# Designing a nanobody against a DUF4222 domain-containing protein

The starting design is a nanobody (VHH) with no dependable placement on its target, a DUF4222 domain-containing protein, so none of its residues can be assigned a contact. All structures and rankings here come from predictions of the interface, and no experiment supports them.

Target sequence, possibly one domain of the protein: MNKTNLSNQTTERNQPEFLVGDVVVLTKECRTFKSNDLFEVKNKTLTRLWTIKSENHLILVSSKEIRTATVAELNAKRRLTSAEQALAEVS

Starting nanobody: EVQLLESGGGLVQPGGSLRLSCAASGFTKGDYLLSWVRQAPGKGPEWVSGIRSSNGNTYYADSVKGRFTISRDNSKNTLYLQMNSLRAEDTAVYYCAKINLDPNSDAKDYRGQGTLVTVSS

The two are predicted to dock like this:
Amino acid sequence: MNKTNLSNQTTERNQPEFLVGDVVVLTKECRTFKSNDLFEVKNKTLTRLWTIKSENHLILVSSKEIRTATVAELNAKRRLTSAEQALAEVS
Amino acid sequence: EVQLLESGGGLVQPGGSLRLSCAASGFTKGDYLLSWVRQAPGKGPEWVSGIRSSNGNTYYADSVKGRFTISRDNSKNTLYLQMNSLRAEDTAVYYCAKINLDPNSDAKDYRGQGTLVTVSS
Repeated sequence: MNKTNLSNQTTERNQPEFLVGDVVVLTKECRTFKSNDLFEVKNKTLTRLWTIKSENHLILVSSKEIRTATVAELNAKRRLTSAEQALAEVS
Repeated sequence: EVQLLESGGGLVQPGGSLRLSCAASGFTKGDYLLSWVRQAPGKGPEWVSGIRSSNGNTYYADSVKGRFTISRDNSKNTLYLQMNSLRAEDTAVYYCAKINLDPNSDAKDYRGQGTLVTVSS
């Protein structure tokens, strides 16, 4: 029997990495800007960048520089460290 | 059609200064972000700075704050980037870009052809 543990998830018609309205936070790959804000994705920009907006900031980032906010982060209204995320999951 | 043309790039020593210009035409009214984006050889694009058309607010990447200044002359439809205290890591092709921010618009984003900045001894 062939174990195709991930291939089934990738047969869709190349769905976009993010959608307008997604709530995201900056990752460690983002060296150009530092913030713990929750950002809303406003649009895909210049092929490989995303325009994202928070209350205080409007910036462009690549896909590696953001990720979808977790439920814990949505509740906290900010990016959480790995330790803070682990604590929220136990609680 | 929106056209964006960058100029002012060149070779400069570390610690030096350059001013980039972007002549813009074909703009319509609306909410947009005028930006500088740079791309170093072998690297992905990196956003540098922007001005929002609706309120004139300026935004900077942390890597350039205090060294670079973005400005706009609306009467000449020209965007500028004053770059001071240049470092080797600032070496890149610099692009001027217009980013549509209107949620109900199909307006495109635009990018110019770029101007090369080389910071080297």

Residues are numbered sequentially along each chain, without an antibody numbering scheme. Every mutation is in the nanobody, whose binding loops are CDR1, CDR2 and CDR3. Each candidate is made from the best design so far and compared with it.

## Candidate 1

Q: Y110L replaces an aromatic CDR3 tyrosine, which has no assigned contact, with leucine. How does it rank?

A: About level with the starting design, which is kept. The placement remains uncertain, so neither side chain has a visible role.

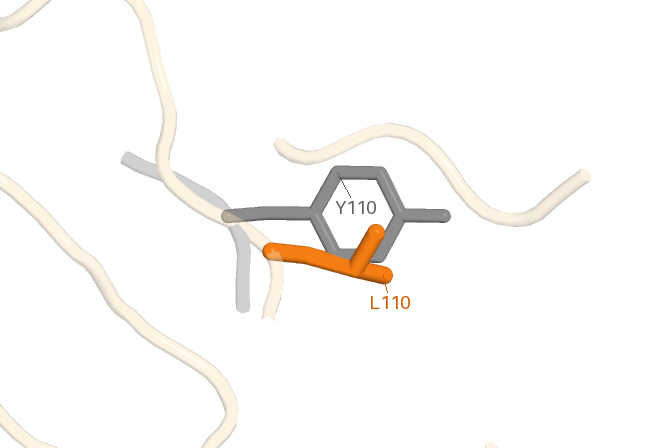
Y110L, with no target residue near enough to draw; close-ups show the old side chain in gray, the new in orange and target residues in blue. Dashes in these pictures mark polar contacts in a single prediction; a bond that most other predictions lack is treated as absent in the text.

## Candidate 2

Q: L33V shortens a CDR1 leucine, and Y59F removes the hydroxyl from a CDR2 tyrosine. What follows from these two trims?

A: The candidate ranks lower and is dropped. It has no reliable interface, and either mutation could be responsible.

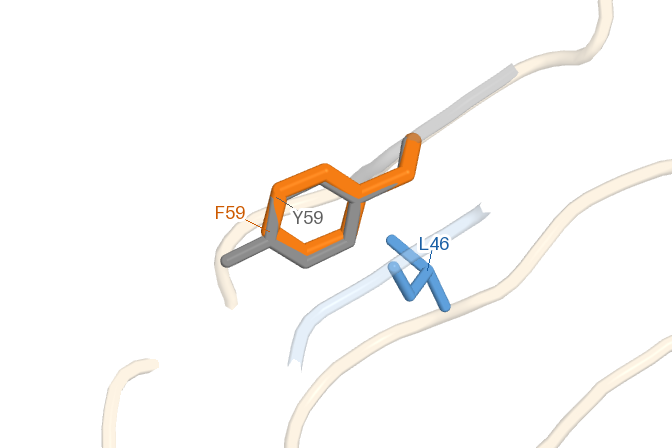
Y59F near target Leu46, with the old binder laid onto the new pose.

## Candidate 3

Q: What happens when Y110A cuts the CDR3 tyrosine back to a methyl group?

A: The ranking is lower, and the placement stays unresolved. Since leucine is tolerated here, some bulk may help to support the loop.

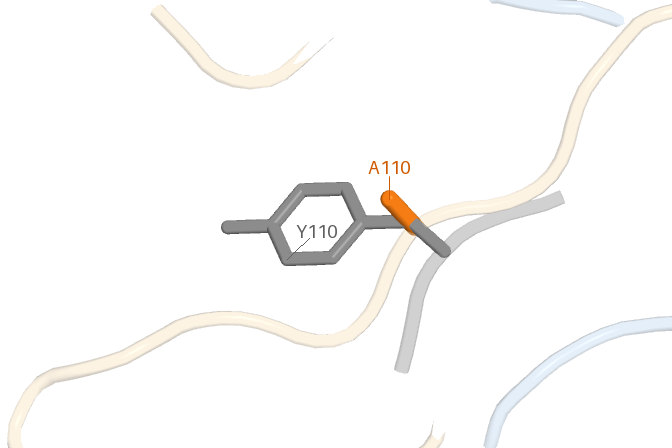
Y110A, with the old binder laid onto the new pose and no target residue near enough to draw.

## Candidate 4

Q: I99S and N100S put two small, polar serines into CDR3, while Y110M adds a flexible methionine. How does this loop fare?

A: It ranks lower than the start. With no trustworthy contacts, the loss cannot be traced to any one mutation.

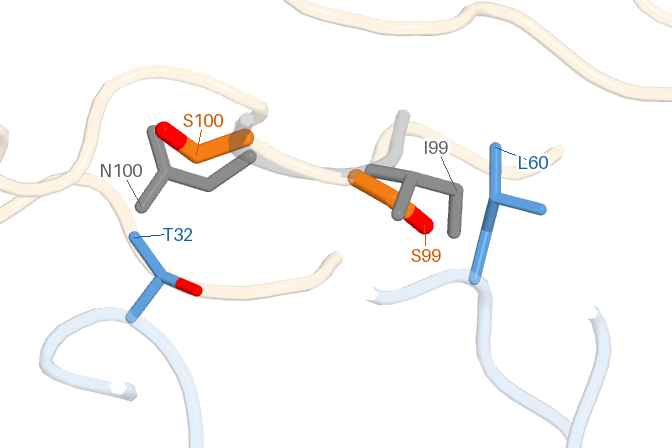
I99S and N100S near target Thr32 and Leu60, with the old binder laid onto the new pose.

## Candidate 5

Q: L33Y adds a ring to CDR1, Y59R puts a positive charge in CDR2, and I99V shortens a CDR3 side chain. What is their joint effect?

A: Together they rank lower. The nanobody still has no settled position, and the result says little about each mutation separately.

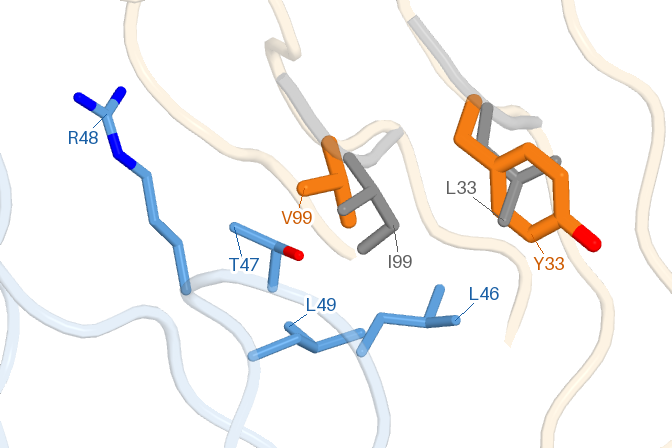
I99V and L33Y near target Leu46, Thr47, Arg48 and Leu49, with the old binder laid onto the new pose.

## Candidate 6

Q: L101D exchanges a hydrophobic CDR3 leucine for a negatively charged aspartate. Where does that place the candidate?

A: Lower than the start. The position may prefer a nonpolar side chain, though there is no dependable interface to confirm this.

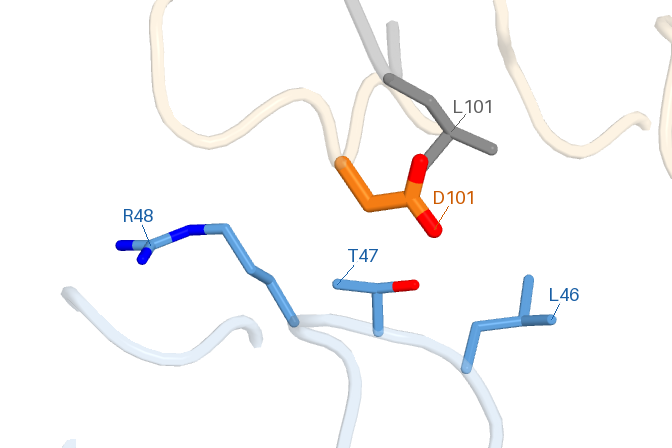
L101D near target Leu46, Thr47 and Arg48, with the old binder laid onto the new pose.

## Candidate 7

Q: Y59L trades the CDR2 tyrosine for a branched, nonaromatic leucine. How does it compare?

A: This single mutation ranks lower, again without a clear placement. Hydrophobic character alone seems unable to replace the tyrosine's ring or hydroxyl.

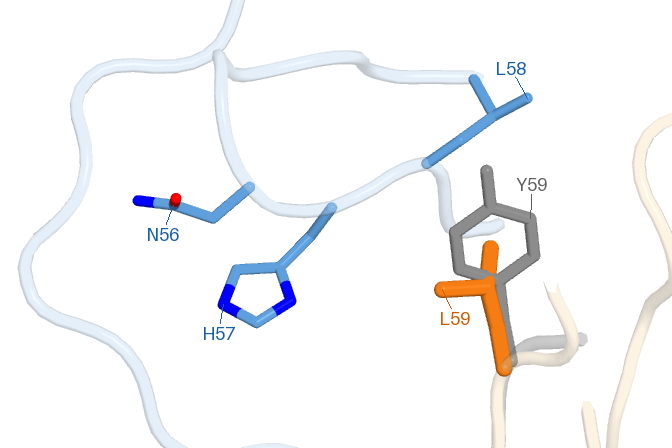
Y59L near target Asn56, His57 and Leu58.

## Candidate 8

Q: D109I removes a charge from CDR3, and Y110W enlarges the neighboring ring. What does a more hydrophobic loop end do?

A: It lowers the ranking. The placement is still doubtful, so contacts offer no explanation.

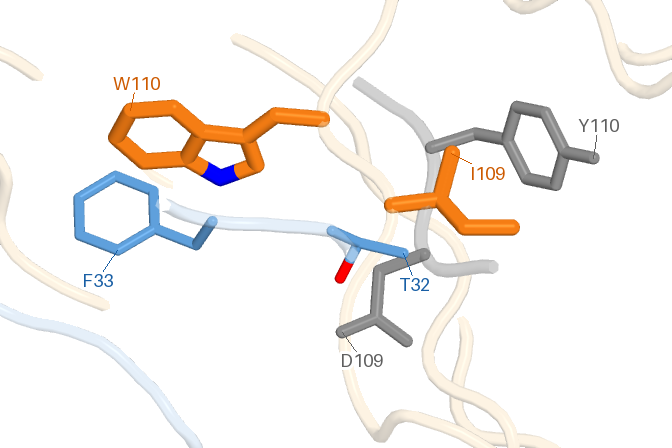
D109I and Y110W near target Thr32 and Phe33, with the old binder laid onto the new pose.

## Candidate 9

Q: Y59M swaps the CDR2 ring for a flexible chain, and D109T makes a CDR3 acid neutral. How does the pair rank?

A: Lower, with no reliable interface to separate the two effects. The start remains the best design so far.

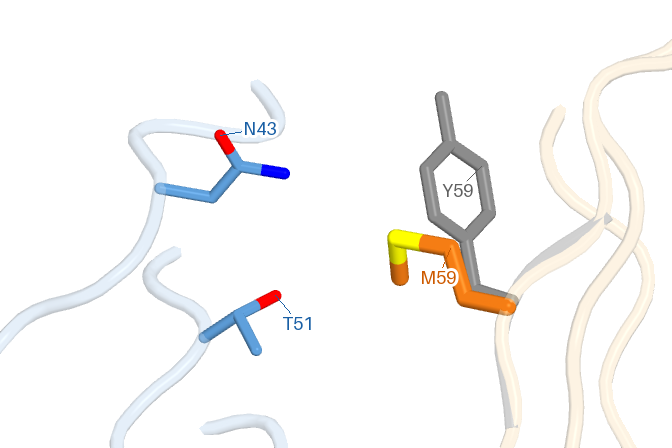
Y59M near target Asn43 and Thr51, with the old binder laid onto the new pose.

## Candidate 10

Q: R52E turns a positive CDR2 arginine, with no assigned contact, into a negative glutamate. What does the reversal do?

A: The candidate ranks higher, and R52E is carried forward. The nanobody now takes a defined position, with its Glu52, Leu33 and Tyr59 all resting against target Leu58.

Target Lys53 lies nearby, so the mutation may relieve repulsion between positive charges, or the shorter side chain may simply fit better. Both are inferences, and no salt bridge is seen.

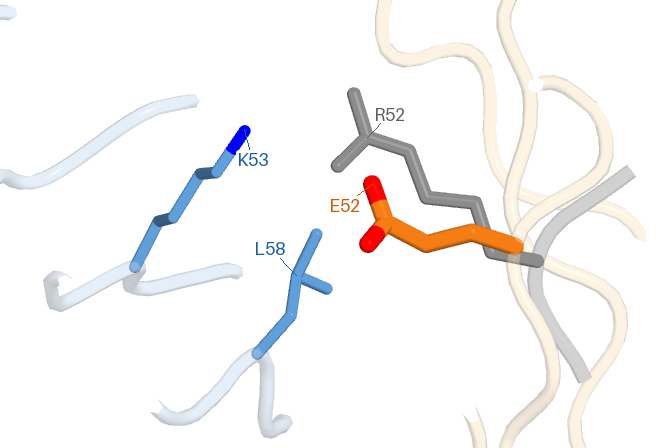
R52E near target Lys53 and Leu58.

## Candidate 11

Q: T58K adds a positive charge to CDR2, while D102E lengthens an acid and A107G removes a methyl group in CDR3. None of the old residues touches the target consistently. What is the result?

A: The ranking is essentially unchanged, and the mutations are not kept. The new residues make no lasting contact either, which probably explains the tie.

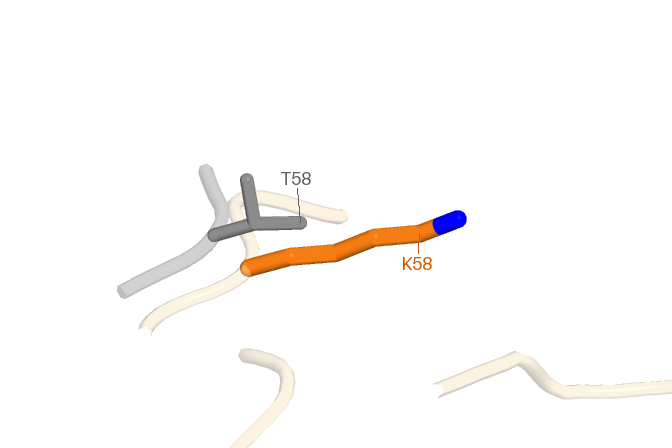
T58K, with no target residue near enough to draw.

## Candidate 12

Q: E52T and Y59V put short, branched side chains into CDR2. Beforehand, binder Glu52 lies against target Leu58, and binder Tyr59 against target His57 and Leu58. How do the replacements fare?

A: They rank lower, and the defined placement is lost. The shorter residues may fail to reach the target, although the lost charge could also matter.

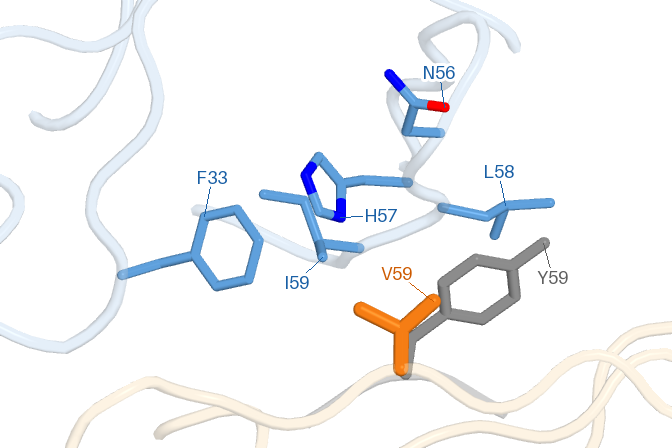
Y59V laid onto the earlier design's pose, near target Phe33, Asn56, His57, Leu58 and Ile59.

## Candidate 13

Q: S35W, E52Y and Y59W introduce large aromatic side chains. Ser35 in CDR1 only grazes target Leu60, while binder Glu52 and Tyr59 share target Leu58, with Tyr59 also meeting target His57. What does the added bulk do?

A: The design ranks far lower and no longer sits reliably on the target. Crowding is a plausible cause, but no single mutation can be blamed.

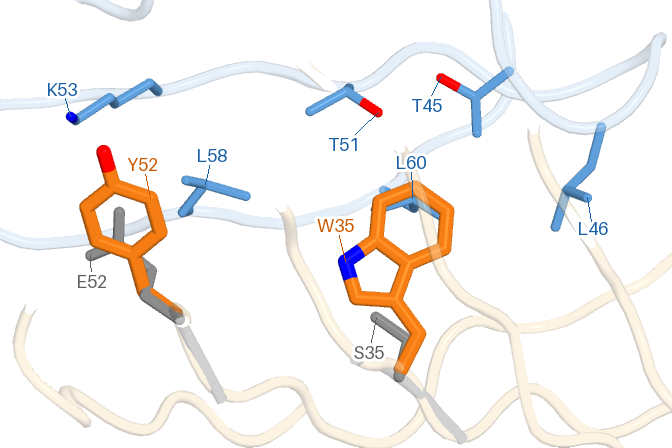
S35W and E52Y laid onto the earlier design's pose, near target Thr45, Leu46, Thr51, Lys53, Leu58 and Leu60.

## Candidate 14

Q: Y59R alone replaces the CDR2 ring that rests on target His57 and Leu58. How does arginine compare?

A: It ranks far lower, and the placement becomes uncertain. A flexible, charged chain probably cannot supply the flat packing surface of tyrosine. This agrees with leucine's result at the same position.

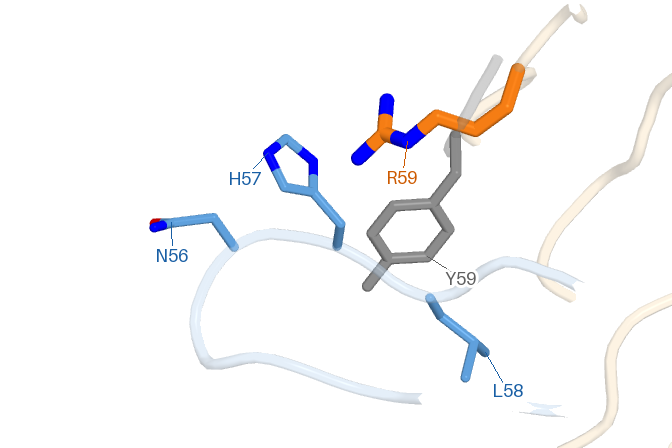
Y59R near target Asn56, His57 and Leu58.

## Candidate 15

Q: K29F and L33Y put two rings into CDR1. Binder Lys29 has no consistent contact, while binder Leu33 touches target Leu58. Where does this candidate land?

A: Far higher, and both mutations join R52E in the best design so far. Binder Tyr33 lies against target Leu58 and Leu60 and hydrogen-bonds to the Leu58 backbone. Elsewhere, binder Trp47 takes over from Glu46 in touching target Thr32, and binder Ile99 loses contact with target Leu46.

Binder Phe29 makes no consistent contact, so Tyr33 is the likelier contributor, though it is not tested alone. L33Y also appears in the lower-ranking candidate 5, where Y59R or the absence of R52E may mask a benefit.

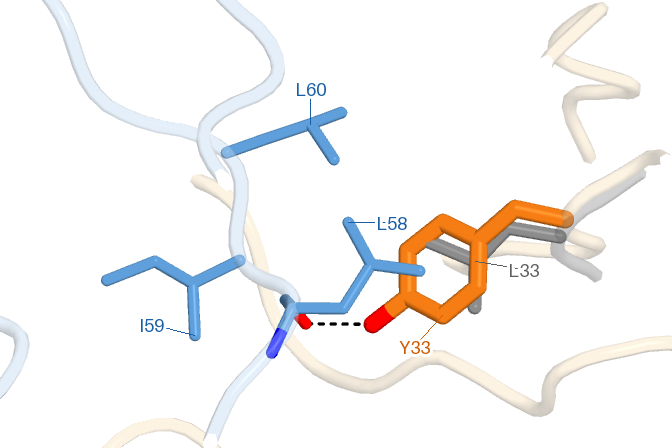
L33Y near target Leu58, Ile59 and Leu60.

## Candidate 16

Q: G30S in CDR1 and D106N in CDR3 alter residues with no lasting contact. I99V shortens a CDR3 isoleucine that touches target Thr45, Thr51 and Leu60. How do the three rank together?

A: They rank higher, and all are kept. Binder Val99 retains only the Thr45 contact, but its neighbors gain partners. The Asn100 backbone hydrogen-bonds to target Asn43, Leu101 meets target Thr51, and Pro103 reaches target Val20. Meanwhile, binder Val37 leaves target Leu46, and binder Asp109 loses its hydrogen bond to target Asn43.

The smaller valine may let CDR3 settle differently in this pose, but the other two mutations could also reshape the loops.

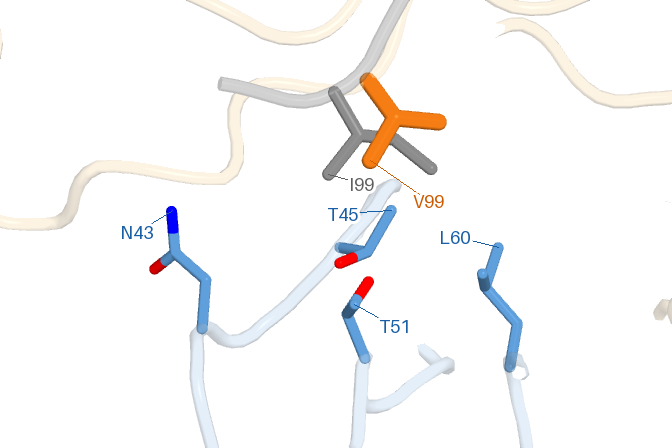
I99V near target Asn43, Thr45, Thr51 and Leu60.

## The final design

Candidate 16 is the overall best, carrying K29F, G30S, L33Y, R52E, I99V and D106N. It ranks far higher than the start, and its interface is predicted with confidence.

Final sequence: EVQLLESGGGLVQPGGSLRLSCAASGFTFSDYYLSWVRQAPGKGPEWVSGIESSNGNTYYADSVKGRFTISRDNSKNTLYLQMNSLRAEDTAVYYCAKVNLDPNSNAKDYRGQGTLVTVSS

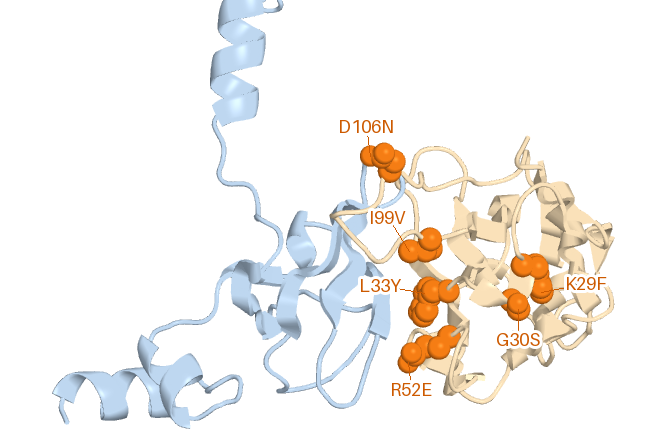
The whole final complex, with the target in pale blue, the binder in pale orange and side chains that differ from the start as orange spheres.

## What this target wants from a binder

The predictions favor covering the target's hydrophobic strand from Leu58 to Leu60. At binder position 33 they favor tyrosine, whose ring can cover both leucines while its hydroxyl offers the backbone a hydrogen bond. Position 59 suits a tyrosine against target His57 and Leu58, and position 52 does better with glutamate than arginine.

In CDR3, the favored design uses nonpolar residues: Val99 on target Thr45, Leu101 on target Thr51 and Leu58, and Pro103 on target Val20. Hydrogen bonds link the binder's Asn100 backbone to target Asn43, and its Asp109 to the backbone of target Leu46.

The framework also contributes, although no candidate tests alternatives there. Binder Trp47 meets target Thr32, Ile59 and Leu60, and binder Asp62 hydrogen-bonds to the target backbone at Thr32 and Lys34. Binder Val37, Pro45 and Arg111 together cover target Leu46, Arg48 and Leu49.

The predictions disfavor replacing binder Tyr59, particularly with arginine, and either shrinking positions 52 and 59 together or enlarging them along with position 35. On the weaker evidence of uncertain placements, they also disfavor aspartate at binder position 101 and alanine at 110.